User: What surface does this nanobody cover on its target, an archaeal HNH endonuclease or possibly one domain of it?

Target: MHKYKVPRQEEKCVICDRLRESESLYCKYHRLAYERLKSGYNEWRKRKKNITWSKYLDVVYNNKYTGKWIKEVIEGIRRGKHEGKT

Starting nanobody: EVQLVESGGGLVQPGGSLRLSCAASGRTSSRYDMGWFRQAPGKGRELVASIDSTGGFPYYPDSVEGRFTISRDNAKRMVYLQMNSLRAEDTAVYYCAAGLELFYEKYAKYWGQGTQVTVSS

Predicted structure:
């Protein structure tokens, strides 16, 4: 736990209050979840399914066994789409 | 310093194809995603393809999935967007971008000046 100061907004994970890892928008935990999410999508595509990223995210998000870190990453991706305008 | 220069835009008939290229000069961070955004007249800029630094994770929104393909050649420092089955709604200025995460446009750090794609009969 950091004891020096409250992180500024640009130093924090885009999802939570933890500090970002170097060269990442995520803290340690959400970065690992994001990597697992991407890896899972690539494995699904190898089976030649016509699955889009958006549909994959819906399937994973609605799975009751999906962990909270992965669900939080999916929520952040969805918020980013709404905030992606100029 | 990174500079991104797009090329390959133009006028094409509906159903046609174009291939956009983006040349990166300078050193892009080893962790930067590369991608393509587009902006139609009177609309906001939207992500249409991104690819991670390894080239292993291409991403597309539903509107272009199956029609557009992003790729990168790290040895030549090039990023490509193959656009097939073009429609009038694909008419826009296309921008190459680089950043740590391109799902959030505000975190795209470098932008090209854009290349016009016009799909018209």
């Amino acid at each position: 736990m950091h004891k020096y100061k409250v992180p500024r907004q640009e130093e924090k994970c885009v999802i939570c209050d933890r500090l970002r890892e170097s060269e990442s928008l995520y803290c340690k935990y959400h970065r690992l979840a994001y990597e697992r999410l991407k890896s899972g999508y690539n494995e699904w595509r190898k089976r030649k399914k016509n699955i889009t990223w958006s549909k994959y995210l819906d399937v994973v998000y609605n799975n009751k066994y999906t962990g909270k870190w992965i669900k939080e990453v999916i929520e952040g991706i969805r918020r980013g789409k709404h905030e992606g305008k100029t | 310093e990174v500079q991104l220069v797009e090329s390959g835009g133009g006028l094409v008939q509906p159903g046609g194809s174009l291939r956009l290229s983006c040349a990166a000069s300078g050193r892009t961070s080893s962790r930067y995603d590369m991608g393509w955004f587009r902006q139609a007249p009177g609309k906001g800029r939207e992500l249409v393809a991104s690819i991670d630094s390894t080239g292993g994770f291409p991403y597309y929104p539903d509107s272009v999935e199956g029609r557009f393909t992003i790729s990168r050649d790290n040895a030549k420092r090039m990023v490509y967007l193959q656009m097939n089955s073009l429609r009038a709604e694909d008419t826009a200025v296309y921008y190459c971008a680089a950043g740590l995460e391109l799902f959030y446009e505000k975190y795209a750090k470098y932008w090209g000046q854009g290349t016009q794609v016009t799909v018209s009969s």

Model: It covers a mostly helical face, including target Tyr34, Lys38, Tyr41, Trp53 and Ile77, and adjoining loops that carry Val14, Glu23 and Leu25. Of the nanobody's three binding loops, CDR1 meets target Glu23, CDR2 lies against Lys38, Tyr41 and Trp53, and CDR3 reaches from Leu25 to Ile77. Numbering is sequential along each chain and follows no antibody scheme. All structures and binding outcomes here are computed predictions, not measurements.

User: Each trial is compared with the parent sequence, the best design so far. What does E105Y do?

Model: Predicted affinity increases, and E105Y is carried forward. In CDR3, Glu105 only grazes target Gly84, whereas tyrosine rests against it. Glycine leaves its backbone exposed, which may suit a flat ring. Nearby, binder Phe103 gains a backbone hydrogen bond with target Lys81. Binder Tyr104 picks up target Leu25 and trades its hydrogen bond to the Gly76 backbone for one to Tyr26.

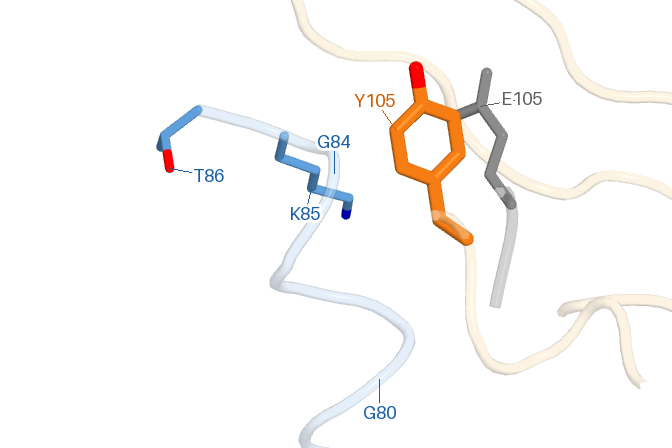
E105Y near target Gly80 and Gly84, with the old side chain in gray, the new one in orange and target residues in blue. Only one of the repeated predictions is pictured each time, with dashes for its possible hydrogen bonds; only those that persist from model to model count as bonds in the text.

User: What about F103Y, in the same loop?

Model: It ranks worse. Either ring lies against target Tyr34, Trp53 and Ile77, but with tyrosine the backbone bond to Lys81 disappears, as does one between binder Gly56 and target Asn42. The added hydroxyl finds no partner to compensate.

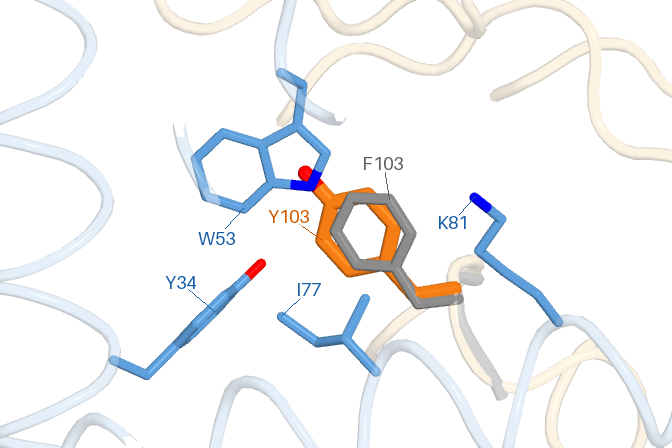
F103Y among target Tyr34, Trp53, Ile77 and Lys81.

User: How does K106Y fare?

Model: It brings a large predicted loss. Lys106 in CDR3 only brushes target Glu83, yet the tyrosine variant cannot be placed reliably on the target. The positive charge may help, but so slight a contact does not explain the result.

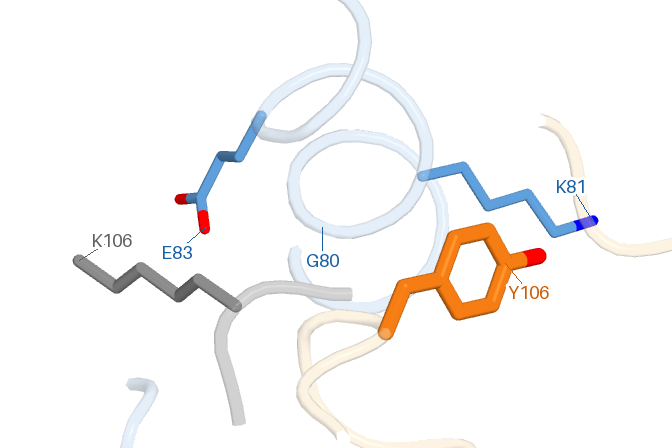
K106Y overlaid on the parent's pose, near target Gly80, Lys81 and Glu83.

User: And F103L?

Model: Predicted affinity is lower. Phenylalanine fits against target Tyr34, Trp53 and Ile77, while leucine scarcely reaches Tyr34, Trp53 and Lys81. It seems to give up packing without offering a polar interaction in exchange. The binder also loses Pro58's contact with target Arg45, along with Asp62's hydrogen bond and Glu65's packing with target Thr52.

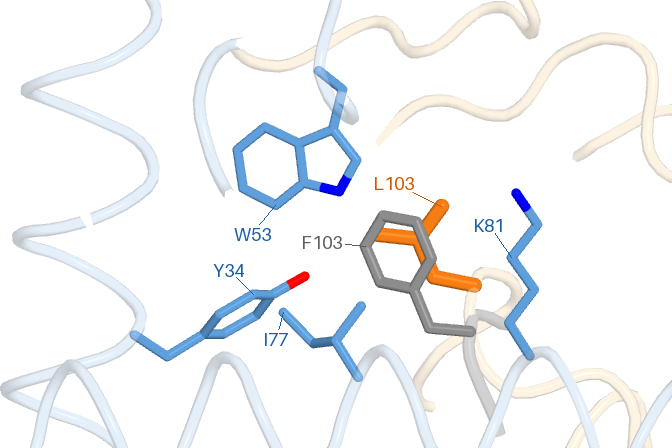
F103L with target Tyr34, Trp53, Ile77 and Lys81.

User: What happens with Y105N?

Model: The design ranks worse. Asparagine hardly meets target Gly84, where the ring rests, and the nanobody shifts. Binder Glu101 exchanges its hydrogen bond to target Tyr34 for bonds to Ser24 and the Leu25 backbone. Binder Ser29 loses its bond to target Glu23, and binder Phe103 comes away from target Ile77.

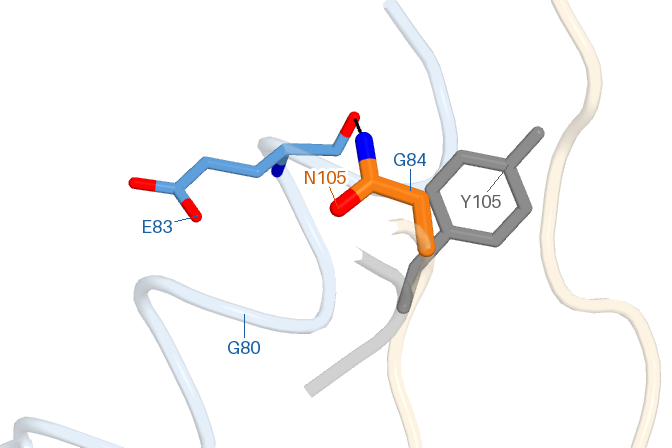
Y105N beside target Gly80, Glu83 and Gly84.

User: In CDR1, what does S29D do?

Model: Predicted affinity decreases sharply. Binder Ser29 hydrogen-bonds to target Glu23, and with aspartate no dependable binding arrangement emerges. Replacing a hydrogen bond donor with a negative charge beside glutamate probably causes repulsion.

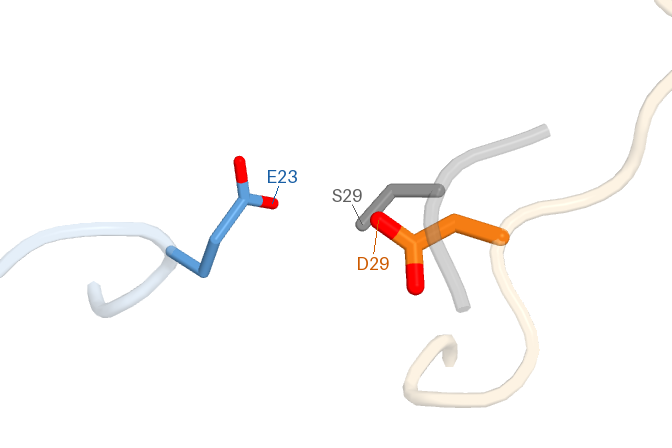
S29D and target Glu23.

User: And F57L, in CDR2?

Model: That mutation ranks far worse. Binder Phe57 nestles among target Lys38, Tyr41 and Trp53, while the leucine variant has no convincing fit. Two aromatic rings and a lysine's hydrocarbon stem likely suit a flat ring better than a smaller, branched side chain.

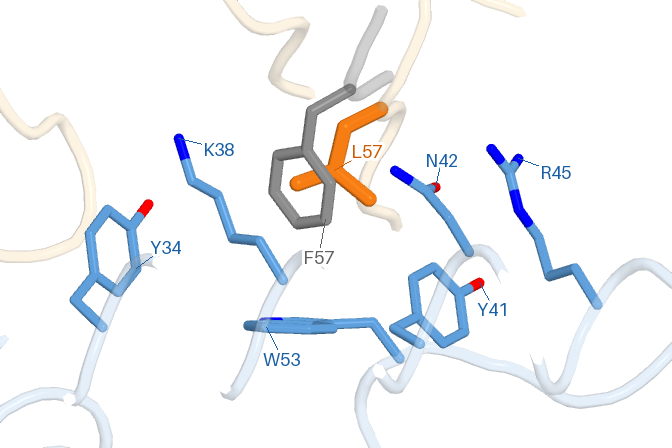
F57L facing target Lys38, Tyr41 and Trp53.

User: What about F57P?

Model: The predicted loss is large, and the nanobody's placement becomes uncertain. Proline removes the aromatic group that meets target Lys38, Tyr41 and Trp53, and its constrained backbone may also reshape CDR2.

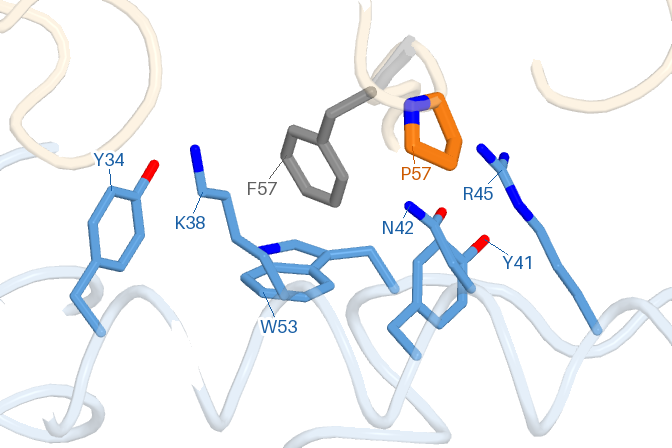
F57P overlaid on the parent's pose, near target Lys38, Tyr41 and Trp53.

User: How does R31L compare with the parent sequence?

Model: Its predicted affinity is much lower. In the parent, binder Arg31 in CDR1 lies along target Glu23 and forms a salt bridge with it. Leucine cannot pair with that charge, which may be why no reliable complex is predicted.

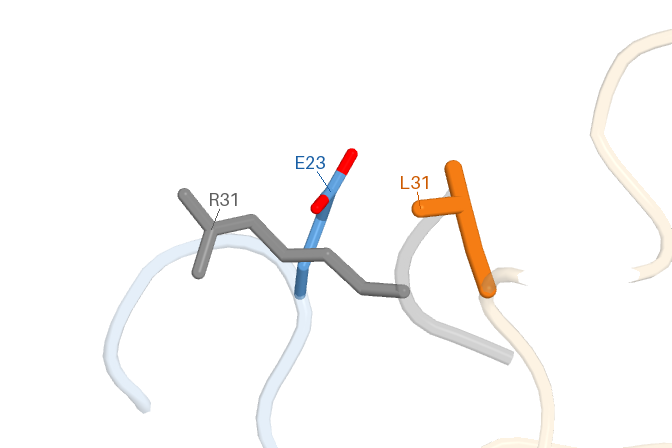
R31L next to target Glu23.

User: What comes of D52S?

Model: It ranks far worse. Asp52 in CDR2 forms a salt bridge with target Lys38, and the serine variant has no well-defined position on the target. Short and neutral, serine is presumably a poor partner for the lysine.

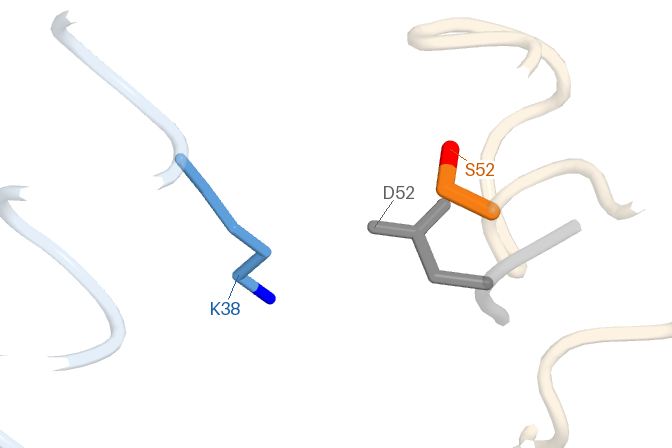
D52S opposite target Lys38.

User: And Y59F?

Model: Predicted affinity decreases greatly, leaving the binding arrangement unresolved. In the parent, Tyr59 of CDR2 leans on target Trp53 and hydrogen-bonds to Lys81. Phenylalanine retains the ring but lacks the hydroxyl, suggesting that the polar tip matters in this parent.

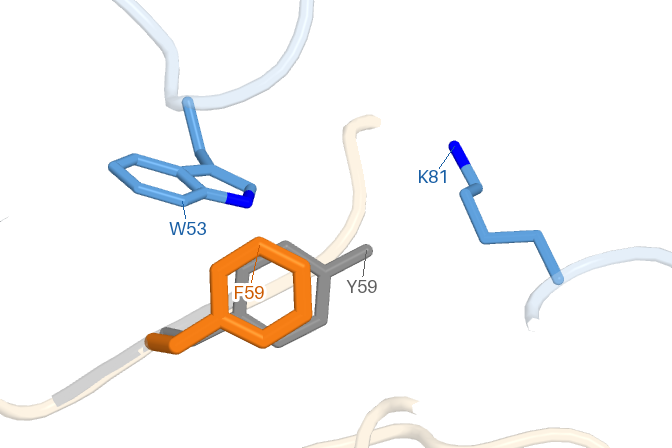
Y59F with target Trp53 and Lys81.

User: What does F57W give?

Model: A large predicted loss, with no trustworthy placement. Tryptophan is aromatic but may be too bulky for the space among target Lys38, Tyr41 and Trp53. Together with leucine and proline, it points to a preference for phenylalanine's particular size and shape.

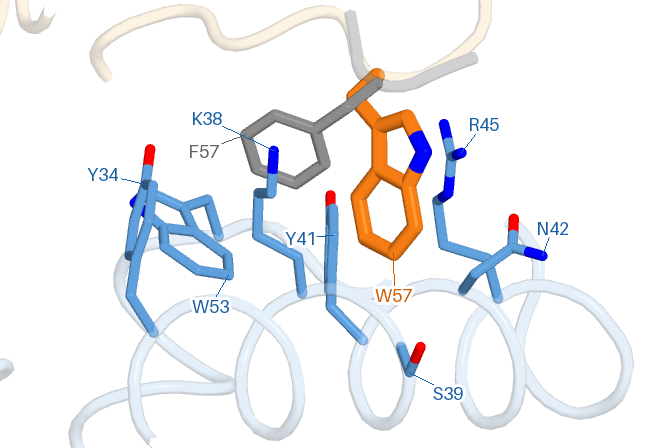
F57W among target Tyr34, Lys38, Tyr41 and Trp53.

User: How about R31N?

Model: It ranks worse. Asparagine still lies against target Glu23 but cannot make the salt bridge. The backbone hydrogen bonds from binder Gly56 to target Asn42 and from binder Phe103 to target Lys81 also go. The setback is milder than with leucine, consistent with a site that prefers positive charge and tolerates a polar group better than a hydrophobic one.

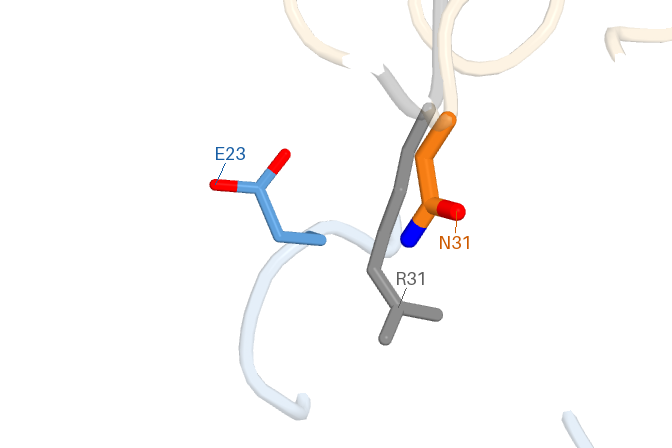
R31N beside target Glu23.

User: Back in CDR3, what does Y104F do?

Model: Predicted affinity is far lower. Binder Tyr104 sits among target Val14, Leu25, Tyr26, Gly76, Ile77 and Gly80, hydrogen-bonding to Tyr26 and the Ile77 backbone. With phenylalanine the complex is uncertain, so the hydroxyl probably anchors the ring in this largely nonpolar pocket.

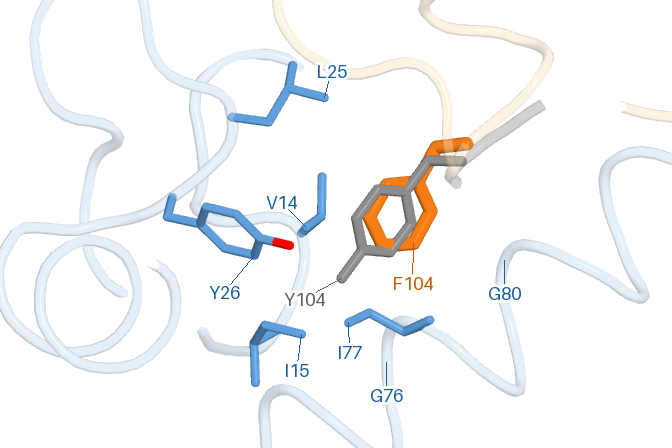
Y104F surrounded by target Val14, Leu25, Tyr26 and Ile77.

User: And L100F?

Model: It ranks better and joins the parent sequence. In CDR3, Leu100 contacts target Glu23, Ser24 and Leu25, while phenylalanine keeps only the first two. However, neighboring binder Glu101 gains packing against target Ser24 and hydrogen bonds to Ser24 and the Leu25 backbone. The binder loses Ser29's bond to target Glu23, Gly56's to target Asn42 and Pro58's contact with target Arg45. The ring may seat CDR3 better, but the same Glu101 bonds appear with Y105N, so they are not a full explanation.

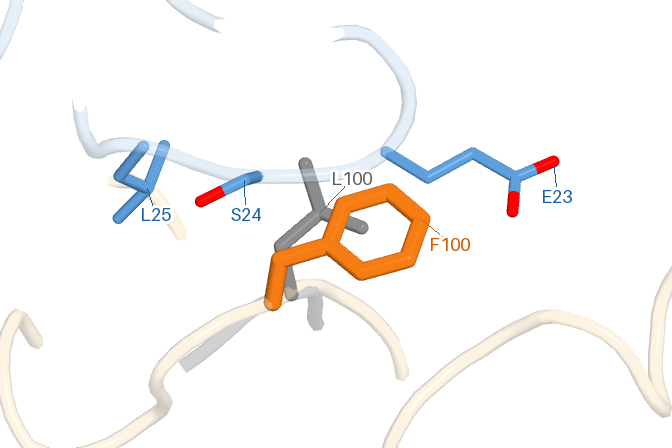
L100F along target Glu23, Ser24 and Leu25.

User: What is the result of Y104R?

Model: Predicted affinity decreases steeply. In this parent, the tyrosine fits against target Val14, Leu25, Tyr26, Gly76 and Gly80 and bonds to Tyr26, whereas arginine yields no credible arrangement. A flexible, charged side chain likely cannot replace a rigid ring with a well-placed hydroxyl.

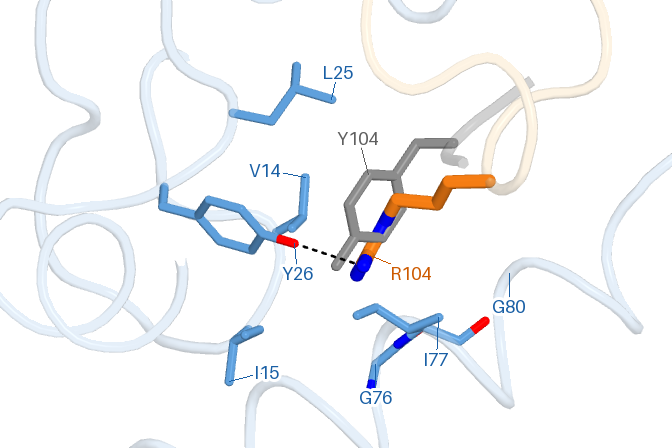
Y104R amid target Val14, Leu25, Tyr26 and Gly80.

User: How does F103D fare?

Model: It is a predicted gain, and the mutation is kept. The ring's packing against target Tyr34, Trp53 and Ile77 gives way to a hydrogen bond with Trp53, a salt bridge with Lys81, and contact with Ile77 and Lys81. Binder Glu65, in the framework, also settles against target Thr52. Unlike tyrosine or leucine, aspartate appears to exploit the polar groups in an otherwise hydrophobic patch.

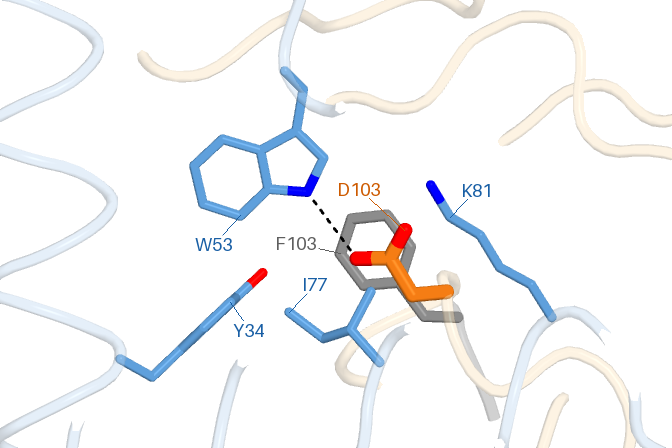
F103D near target Tyr34, Trp53, Ile77 and Lys81.

User: What about Y105D?

Model: This trial ranks far worse. The ring against target Gly84 is removed, and the nanobody can no longer be positioned with confidence. Since glutamate also ranks below tyrosine here, negative charge may be unwelcome, perhaps because target Glu83 is close.

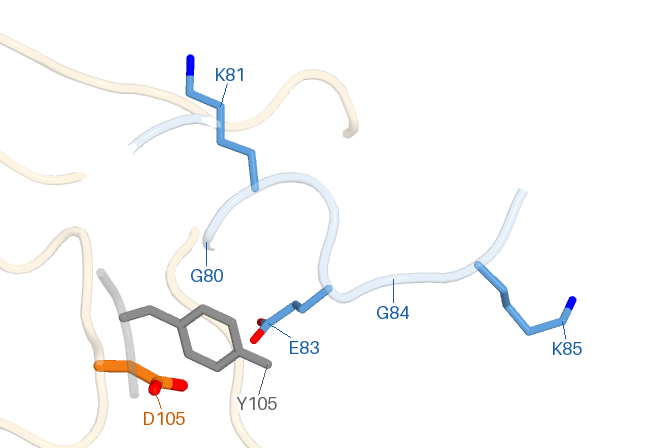
Y105D by target Lys81, Glu83 and Gly84.

User: What do P58M and Y105P do together?

Model: Predicted affinity is higher, and both are kept. In CDR2, Pro58 touches target Arg45 and makes a backbone hydrogen bond to it, while methionine only skims Tyr41. In CDR3, the tyrosine on target Gly84 becomes a proline that just reaches Gly80. Binder Asp103 also loses its salt bridge to target Lys81. These contacts do not explain the gain. Altered loop shape or stiffness might, and neither mutation can be credited alone.

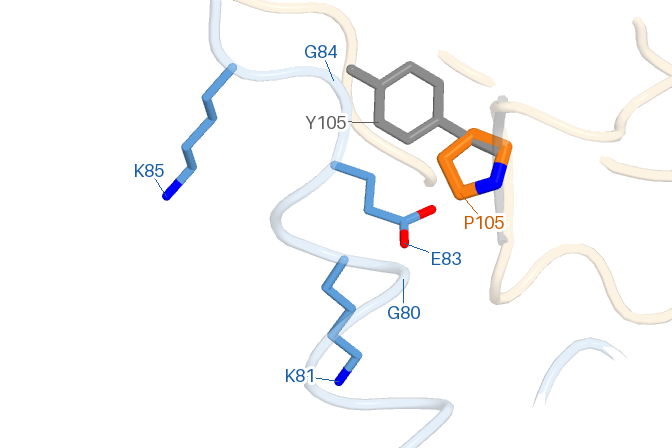
Y105P near target Gly80, Glu83 and Gly84.

User: Which design is best overall?

Model: The one carrying P58M, L100F, F103D and E105P relative to the start. It ranks far better than the starting nanobody, and its interface is predicted with confidence.

Final sequence: EVQLVESGGGLVQPGGSLRLSCAASGRTSSRYDMGWFRQAPGKGRELVASIDSTGGFMYYPDSVEGRFTISRDNAKRMVYLQMNSLRAEDTAVYYCAAGFELDYPKYAKYWGQGTQVTVSS

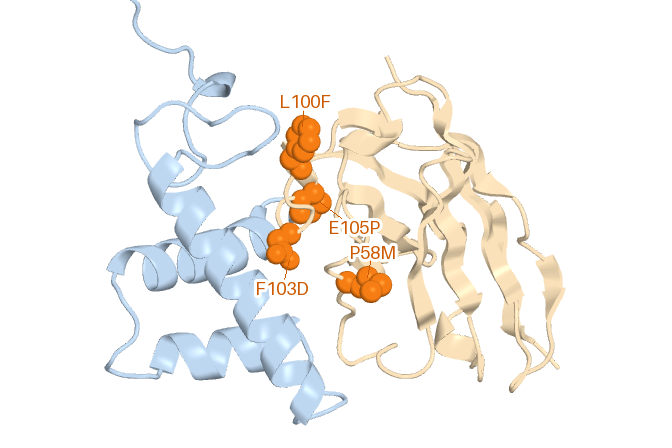
The whole final complex, with the target in pale blue, the binder in pale orange and side chains that differ from the start as orange spheres.

User: What does this target want from a binder?

Model: The predictions favor two closely fitted aromatic anchors: binder Phe57 against target Lys38, Tyr41 and Trp53, and binder Tyr104, with its hydroxyl, in the pocket around target Tyr26 and Ile77. They also favor complementary charges, with binder Arg31 opposite target Glu23 and binder Asp52 opposite target Lys38. Beside target Trp53, the preferred binder residues are a hydrogen-bonding aspartate at 103 and tyrosine at 59, although that tyrosine's bond to target Lys81 is absent from the final model.

Along the target loop from Glu23 to Tyr26, phenylalanine is favored over leucine at binder position 100, with support from binder Glu101 and Tyr107. Framework Asp62 and Glu65 pair with target Lys55 and Arg45, respectively. No trial tests those four supporting residues, and binder Met58 and Pro105 are favored only as a pair.

In the binder, the predictions argue against acidic residues at 29 or 105, resizing Phe57, removing the hydroxyl of Tyr59 or Tyr104, neutralizing Arg31 or Asp52, and placing tyrosine or leucine at 103, arginine at 104 or tyrosine at 106.